Reading a nanobody's interface with MbtH

An aspartate juts from a helix of MbtH, a small protein from Pseudomonadota, with glutamates and a leucine for neighbours. That acidic helix and a nearby strand formed the core of the site for the nanobody variants we will compare. Every structure and every effect on binding here was computed, and none was measured.

The target was: MAGDYKVTVEELPNGKWACFLHLPGKDQPFDLGKQFKSEDRAELWLNVSEATTAIDMVLAKHRAELAK

The starting nanobody was: QLQLVESGGGLVQPGGSLRLSCEASGFISSIKQSGWYRQAPGKQRELVAFITRSGGALYADSVKGRFTISRDNAKNTVYLQMNSLRPEDTAIYYCAKNTEFTVGSRGLLADYWGKGTPVTVSS

In silico complex, binder last:
Amino acid sequence: MAGDYKVTVEELPNGKWACFLHLPGKDQPFDLGKQFKSEDRAELWLNVSEATTAIDMVLAKHRAELAK
Amino acid sequence: QLQLVESGGGLVQPGGSLRLSCEASGFISSIKQSGWYRQAPGKQRELVAFITRSGGALYADSVKGRFTISRDNAKNTVYLQMNSLRPEDTAIYYCAKNTEFTVGSRGLLADYWGKGTPVTVSS
């Protein structure tokens, strides 16, 4: 479904946690741009409007790339 | 699979209190987050409160200081304590749980939903 995307929460080599948006047809997920001290903080952040905004920005850039 | 059952809704006067419960059964070890949404007639469903496995909580601005989310892991139950209720809190309240993080056109999508419990705040 074009409107449904998976987000994963992953521990980085530096020990912090980040959120990644997975897009169909892309091998690498997109970093949503914030790092957190714990998995729980990253997961909670996905429910706030800042996370929705970050996701929308990645999707807008992705659509602009496809239009070129 | 998970089954979610809400209870505790009803009719209450402005300024009153209600406590909603959401009991989960089935494959409960997969739950990452639990929470509550509400939907008033003719309105879009909105997030009310969420709680993580470690107890971190998130609240909508409209309910901060009045509502408290909590859980009892021994009973697989999540609670929403609603105090200082106002007529604008009138809605059907839905228990929701995430086992994965899936995002749709309107943000994060819950995997599992209860049937809803109605709350009416009226003088």

We number each chain sequentially, without an antibody scheme. At the start, the binder's CDR1 and CDR2 loops faced the target helix around D40, E43 and L44, while CDR3 ran along the target strand at Y5 and V7. Each step modified the reference, meaning the best design so far.

Step one was Q33->E/V103->E. In CDR1, Q33 had hydrogen-bonded to target N47 and the E43 backbone. In CDR3, V103 had paired backbones with target Y5 and rested against V7 and I55. Against the reference, the pair likely lost on predicted binding. No reliable pose emerged. Added negative charge may suit neither an acidic helix nor a hydrophobic patch, but the replacements were not separated.

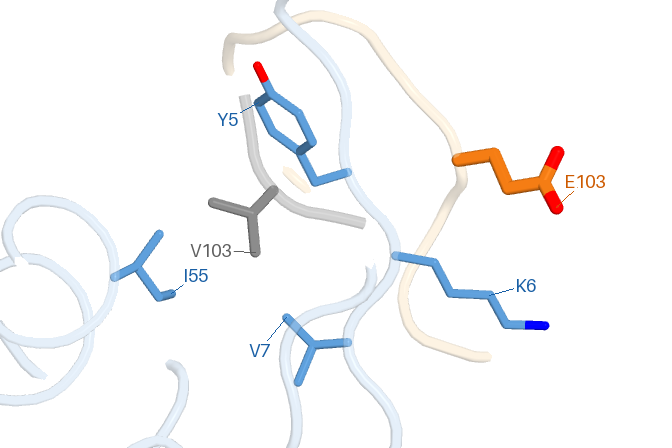
V103->E is overlaid on the earlier pose, with the old side chain gray, the new one orange, and target Y5, K6, V7 and I55 blue. In every panel, a dashed line is a polar contact in that particular model; the text goes by what most predictions agree on, which may be fewer bonds.

Step two, R53->H, replaced a CDR2 arginine that formed salt bridges with target E39 and E43. Predicted binding was, tentatively, unchanged, and the reference stayed. The histidine could not be placed reliably, so the contacts do not explain why giving up arginine's charge cost so little.

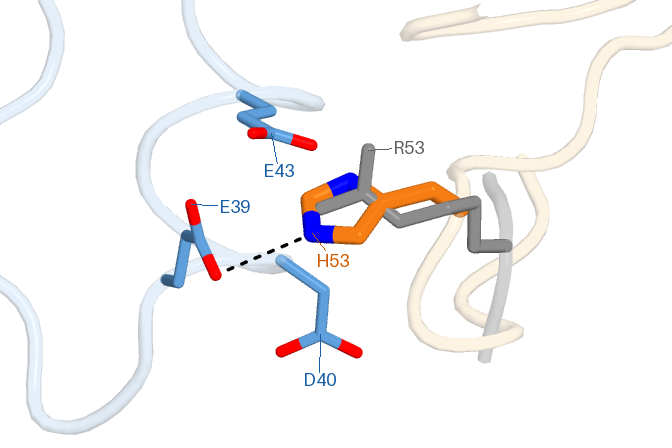
R53->H is shown with target E39, D40 and E43.

Step three, V103->R, returned to the valine beside target V7 and I55. As a result, predicted affinity was lost relative to the reference. The pose was uncertain, but a long, charged side chain is plausibly a poor match for that hydrophobic patch.

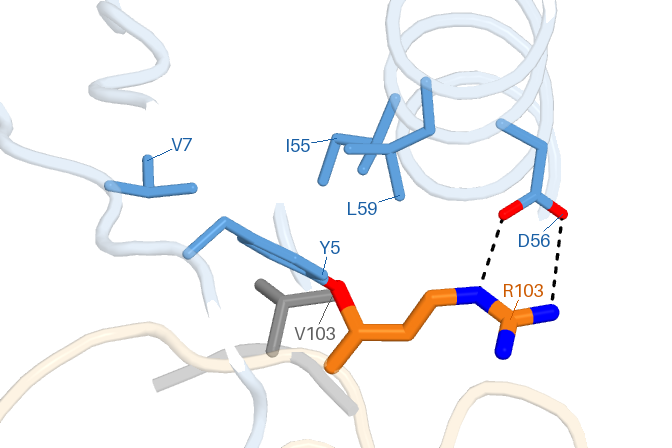
V103->R is shown among target Y5, V7, I55, D56 and L59.

Step four was K32->R/F101->G. K32 in CDR1 had only grazed target E43, while F101 in CDR3 had paired backbones with target V7 and nestled among V7, V9, E43 and L46. The modelled complex showed impaired binding and had no dependable pose. Removing the ring is the natural suspect, though this step alone could not assign the blame.

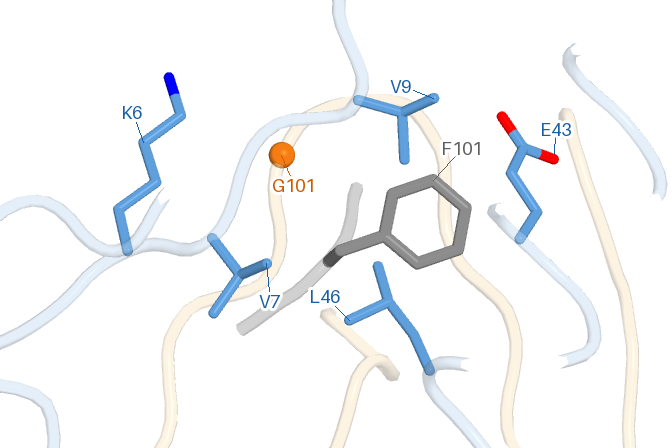
F101->G is shown with target K6, V7, V9, E43 and L46.

Step five, S54->H, changed a CDR2 serine that touched target D40 and hydrogen-bonded to it. Against the reference, it likely won on predicted binding, and it was carried forward. The histidine still lay against D40 but now hydrogen-bonded to target E39. Its greater reach probably let it engage both acidic neighbours.

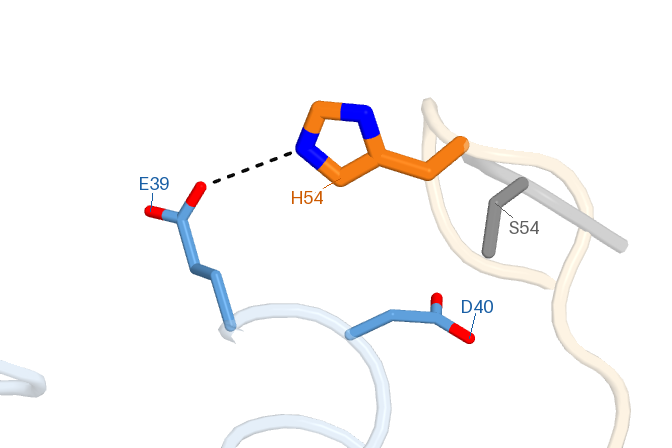
S54->H is shown beside target E39 and D40.

Step six, G56->T, changed a CDR2 glycine whose backbone hydrogen-bonded to target D40. Predicted binding improved, tentatively, and T56 joined H54 in the reference. The threonine hydrogen-bonded to D40 and leaned on both D40 and L44, its hydroxyl and methyl groups apparently suiting an acid beside a leucine. Elsewhere, binder H54 gained a hydrogen bond to target D40, binder T102 gained one to K6, and binder V103 settled against Y5, while binder L58 left N47.

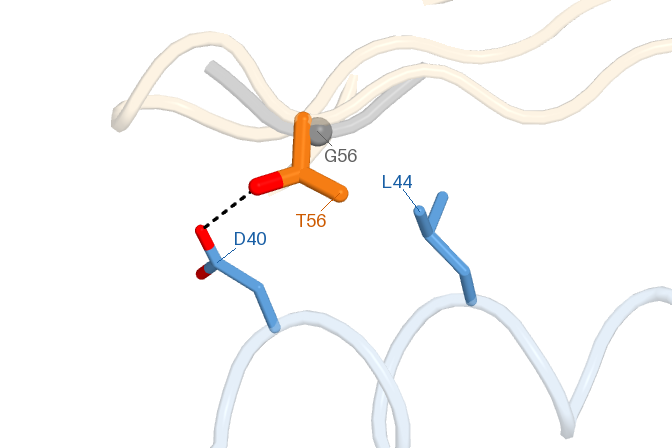
G56->T is shown beside target D40 and L44.

Step seven was Q33->S/E100->V. Q33 had its hydrogen bonds to target E43 and N47, and E100 in CDR3 formed a salt bridge with target K6. A great deal of predicted affinity was gained, and both replacements entered the reference.

Yet S33 only brushed E43, and V100 had no persistent partner. Binder F50, L58 and L109 gained contact with target L44, N47 and D4, respectively. Meanwhile, binder L58 left target V48, F101 stopped packing against V7, and T102 lost its bond to K6. Smaller side chains may have let the loops settle differently, though neither replacement can take the credit alone. Polar contacts require shedding water, so they can be worth less than they look.

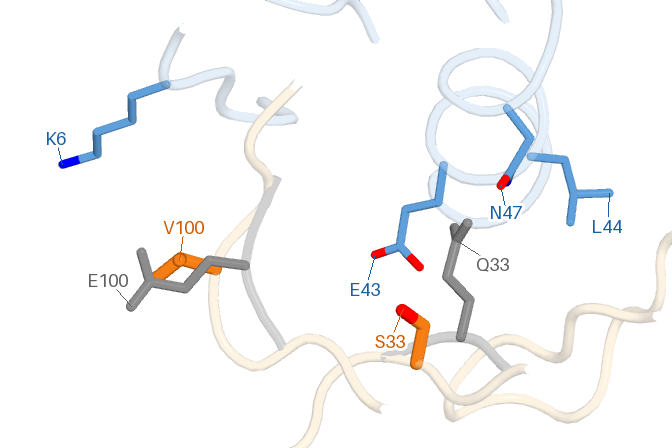
Q33->S/E100->V is shown with target K6, E43, L44 and N47.

Step eight was F101->P/G104->Y, both in CDR3. F101 paired backbones with target V7 and lay against V9, E43 and L46, while G104 skimmed the target's G3, D4 and T52. The modelled complex showed severely impaired binding, with no trustworthy pose. Proline lacks the amide hydrogen used in strand pairing, and tyrosine needs far more room than glycine, so either could have contributed.

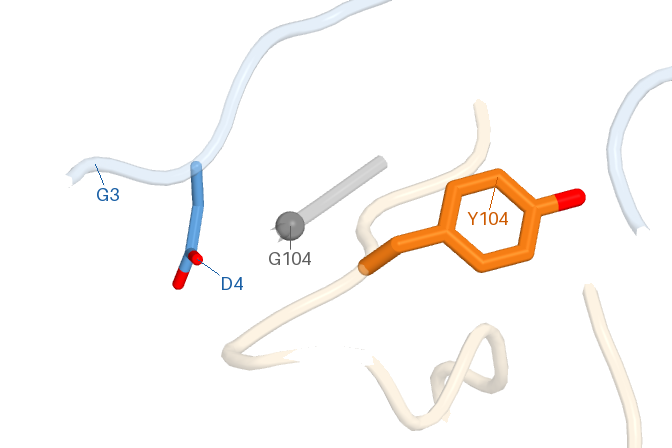
G104->Y is overlaid on the earlier pose near target G3 and D4.

Step nine was F50->L/T52->N, in CDR2. F50 rested on target L44 and N47, and binder T52 hydrogen-bonded to target D40 while touching D40 and L44. Against the reference, the pair likely lost heavily on predicted binding. The pose was unresolved, but changing both shapes may have spoiled the fit around L44.

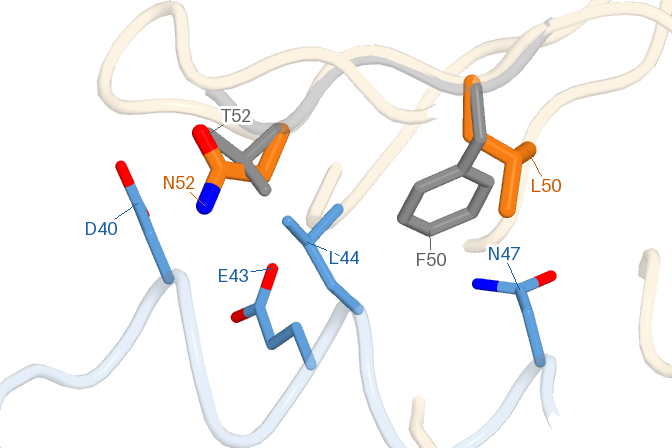
F50->L/T52->N is overlaid on the earlier pose with target D40, E43, L44 and N47.

Step ten, A57->P, changed a CDR2 alanine in only glancing contact with target L44. Predicted binding was, tentatively, much reduced, and no clear pose emerged. So slight a contact cannot explain that. Proline may instead have distorted the backbone that positions binder T56 and L58.

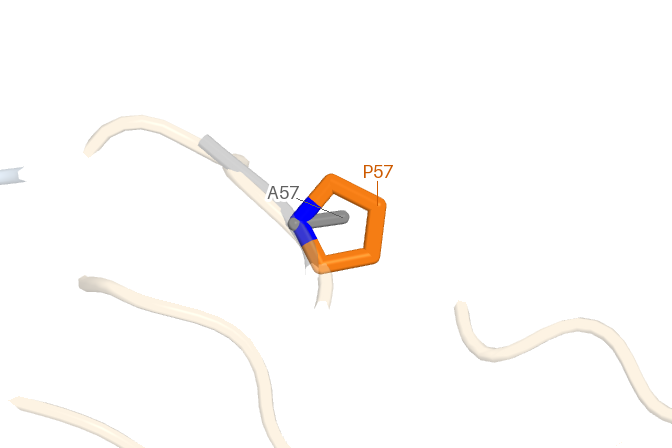
A57->P is shown with no target residue near enough to draw.

Step eleven, L108->G, changed a CDR3 leucine lying against target L46 and N47. Much predicted affinity was lost. The binder could not be placed with confidence, but glycine presumably removed hydrophobic cover from the helix and loosened the loop.

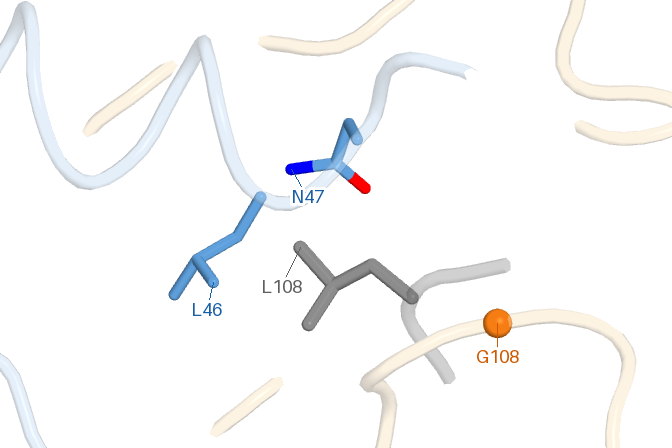
L108->G is shown beside target L46 and N47.

Step twelve made F101->G alone, at the residue paired with target V7 and touching V9, E43 and L46. The modelled complex showed greatly impaired binding. Although the pose was uncertain, this isolated the phenylalanine, whose ring probably fills the space between the target's strand and helix.

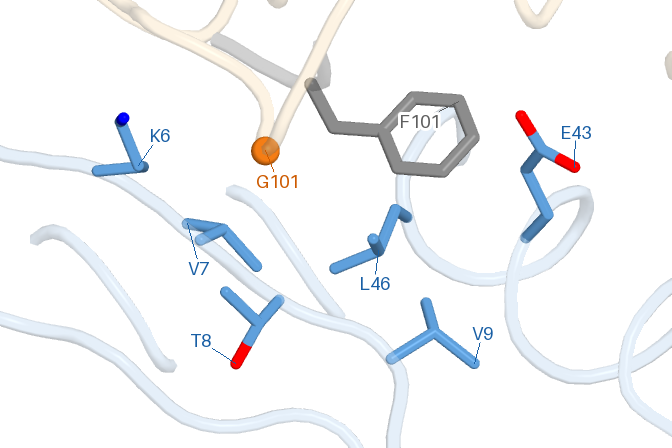
F101->G is shown with target K6, V7, T8, V9, E43 and L46.

Step thirteen, T102->G, changed the next CDR3 residue, which rested on target D4. Against the reference, it likely lost by a wide margin on predicted binding. G102 took over the backbone bond to target V7 from F101, which left L46 and met E39. Binder S33 gained a hydrogen bond to target E43 and binder F50 touched it too, while binder L58 left N47. Threonine favours extended backbones, so it may have kept the strand pairing in register.

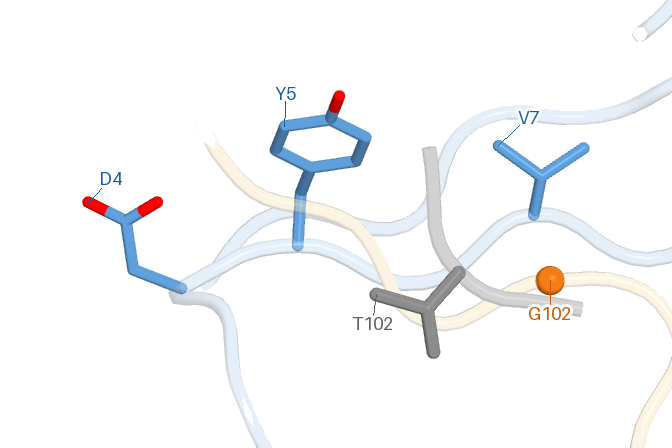
T102->G is shown with target D4, Y5 and V7.

Step fourteen, T52->R, changed the binder threonine that hydrogen-bonded to target D40 and touched L44. Predicted binding was, tentatively, sharply reduced, with no reliable pose. Arginine looks attractive beside an acidic helix, but there was probably too little room for it.

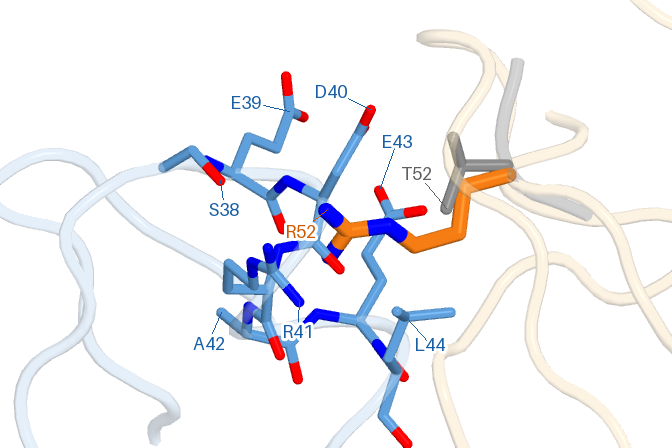
T52->R is overlaid on the earlier pose beside target residues S38 through L44.

Step fifteen, T52->F, put an aromatic ring at that same position against target D40 and L44. Predicted affinity fell steeply. The pose remained in doubt, but phenylalanine is bulky and has no hydroxyl to offer D40, and both could matter.

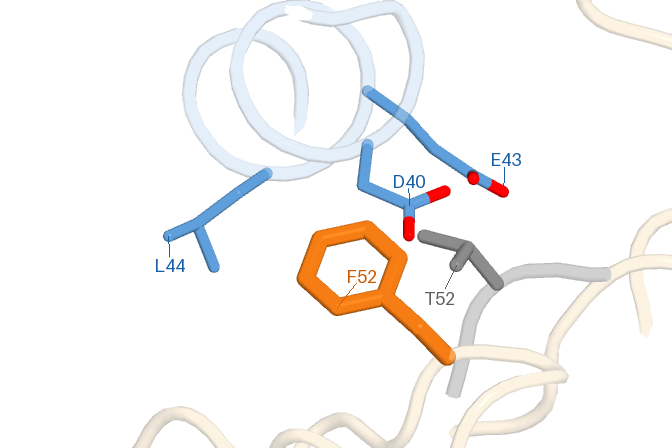
T52->F is shown with target D40, E43 and L44.

Step sixteen, T52->K, exchanged the same threonine by target D40 and L44 for a flexible, positive side chain. The modelled complex showed badly impaired binding and no settled pose. Together with the arginine and phenylalanine, this suggested a snug site where shape matters more than complementary charge.

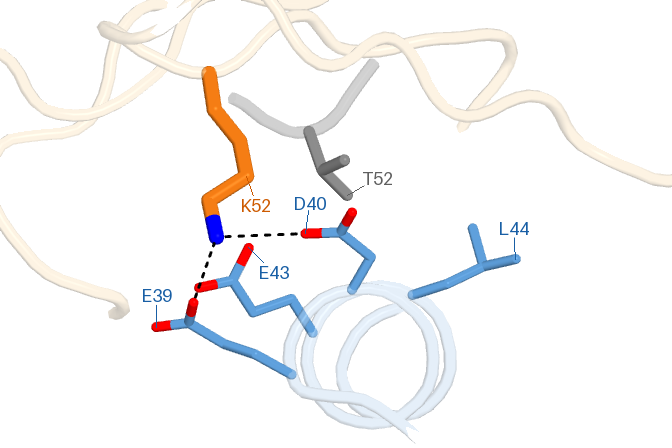
T52->K is shown with target E39, D40, E43 and L44.

Step seventeen, F101->S, revisited the CDR3 residue spanning target V7, V9, E43 and L46. Against the reference, it likely lost heavily on predicted binding. The pose shifted, and the serine touched target K6 instead. Binder T102, V103 and L58 lost their packing with target D4, V7 and N47, respectively, while binder F50 reached E43 and L109 reached L46. Like glycine, serine seemed too small to anchor the loop.

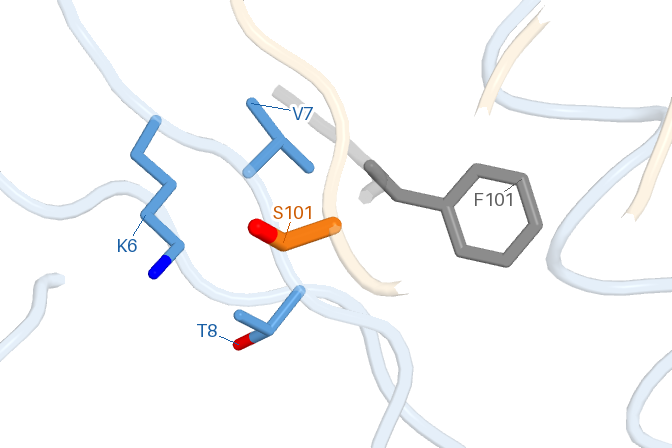
F101->S is shown near target K6, V7 and T8, with the old binder overlaid on the new pose.

Step eighteen was F50->I/L109->H. F50 lay against target L44 and N47, and L109 in CDR3 against target D4. Predicted binding was, tentatively, reduced. I50 kept only N47, and H109 hydrogen-bonded to D4. Binder F101 and V103 gained packing with target V7 and Y5, while binder L58 left N47. Lost cover on the helix may have outweighed those gains, though neither replacement was tested alone.

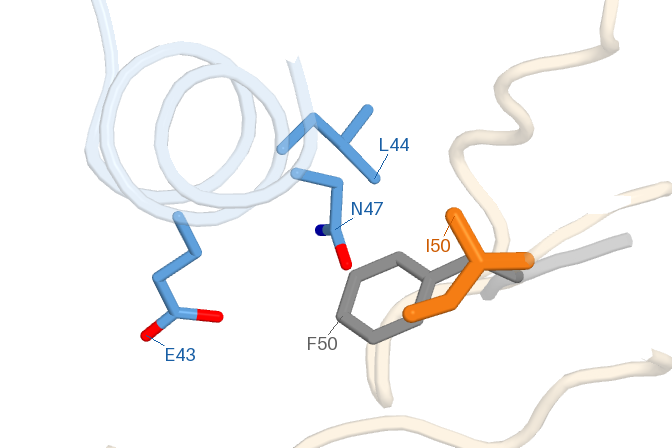
F50->I is shown with target E43, L44 and N47.

Step nineteen was A57->R/L58->I, in CDR2, where A57 grazed target L44 and L58 rested on N47. Much predicted affinity was lost. With no dependable pose, the contacts offer no explanation, though added bulk or altered branching might have disturbed the loop.

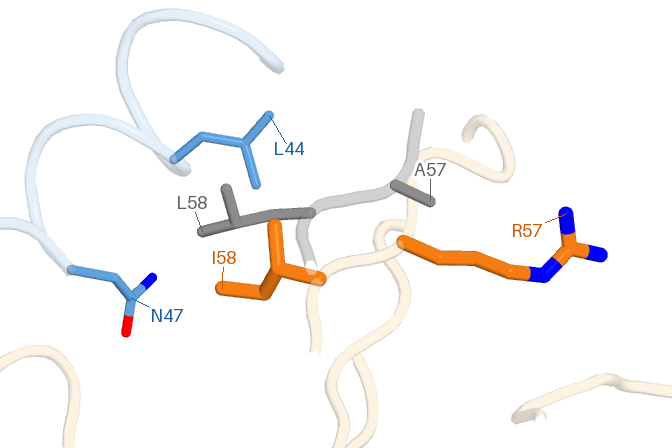
A57->R/L58->I is shown beside target L44 and N47.

The best design overall was therefore the reference from step seven, carrying Q33->S/S54->H/G56->T/E100->V. It was predicted to bind far better than the start, and its interface was modelled with moderate confidence.

Its sequence was: QLQLVESGGGLVQPGGSLRLSCEASGFISSIKSSGWYRQAPGKQRELVAFITRHGTALYADSVKGRFTISRDNAKNTVYLQMNSLRPEDTAIYYCAKNTVFTVGSRGLLADYWGKGTPVTVSS

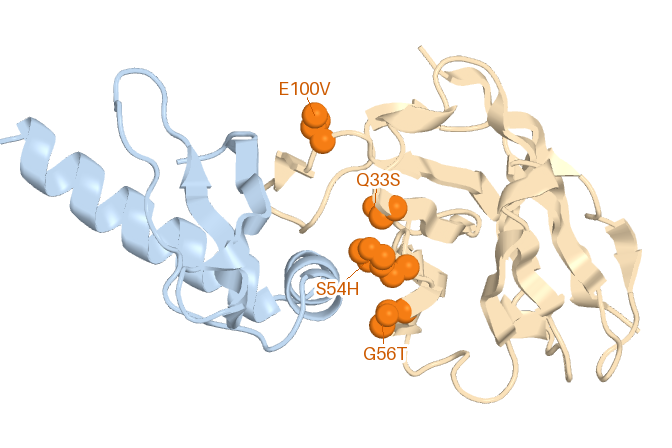
The whole final complex has the target in pale blue and the binder in pale orange, with side chains that differ from the start as orange spheres.

So what does this target want? Along its helix, the predictions favour hydrogen-bond donors gathered around target D40, namely a compact threonine at binder position 52, histidine at 54 and threonine at 56. Beside them, they favour hydrophobic cover, with binder F50 over target L44 and N47, and binder L58 and framework L47 also against N47. Binder R53 formed a salt bridge with target E39, although histidine did about as well there.

Along the strand, the predictions favour backbone pairing with target Y5 and V7, supported by a large aromatic side chain at binder position 101, threonine at 102 and a small hydrophobic one at 103, with binder L108 covering target L46. They also favour serine at 33 and valine at 100, taken together, over the longer polar pair.

They argue against long or bulky side chains at binder position 52, charge at 103, proline at 57, and trimming 101, 102 or 108. Acidic as this site is, the predictions favour side chains that fit it closely over those that merely bring positive charge.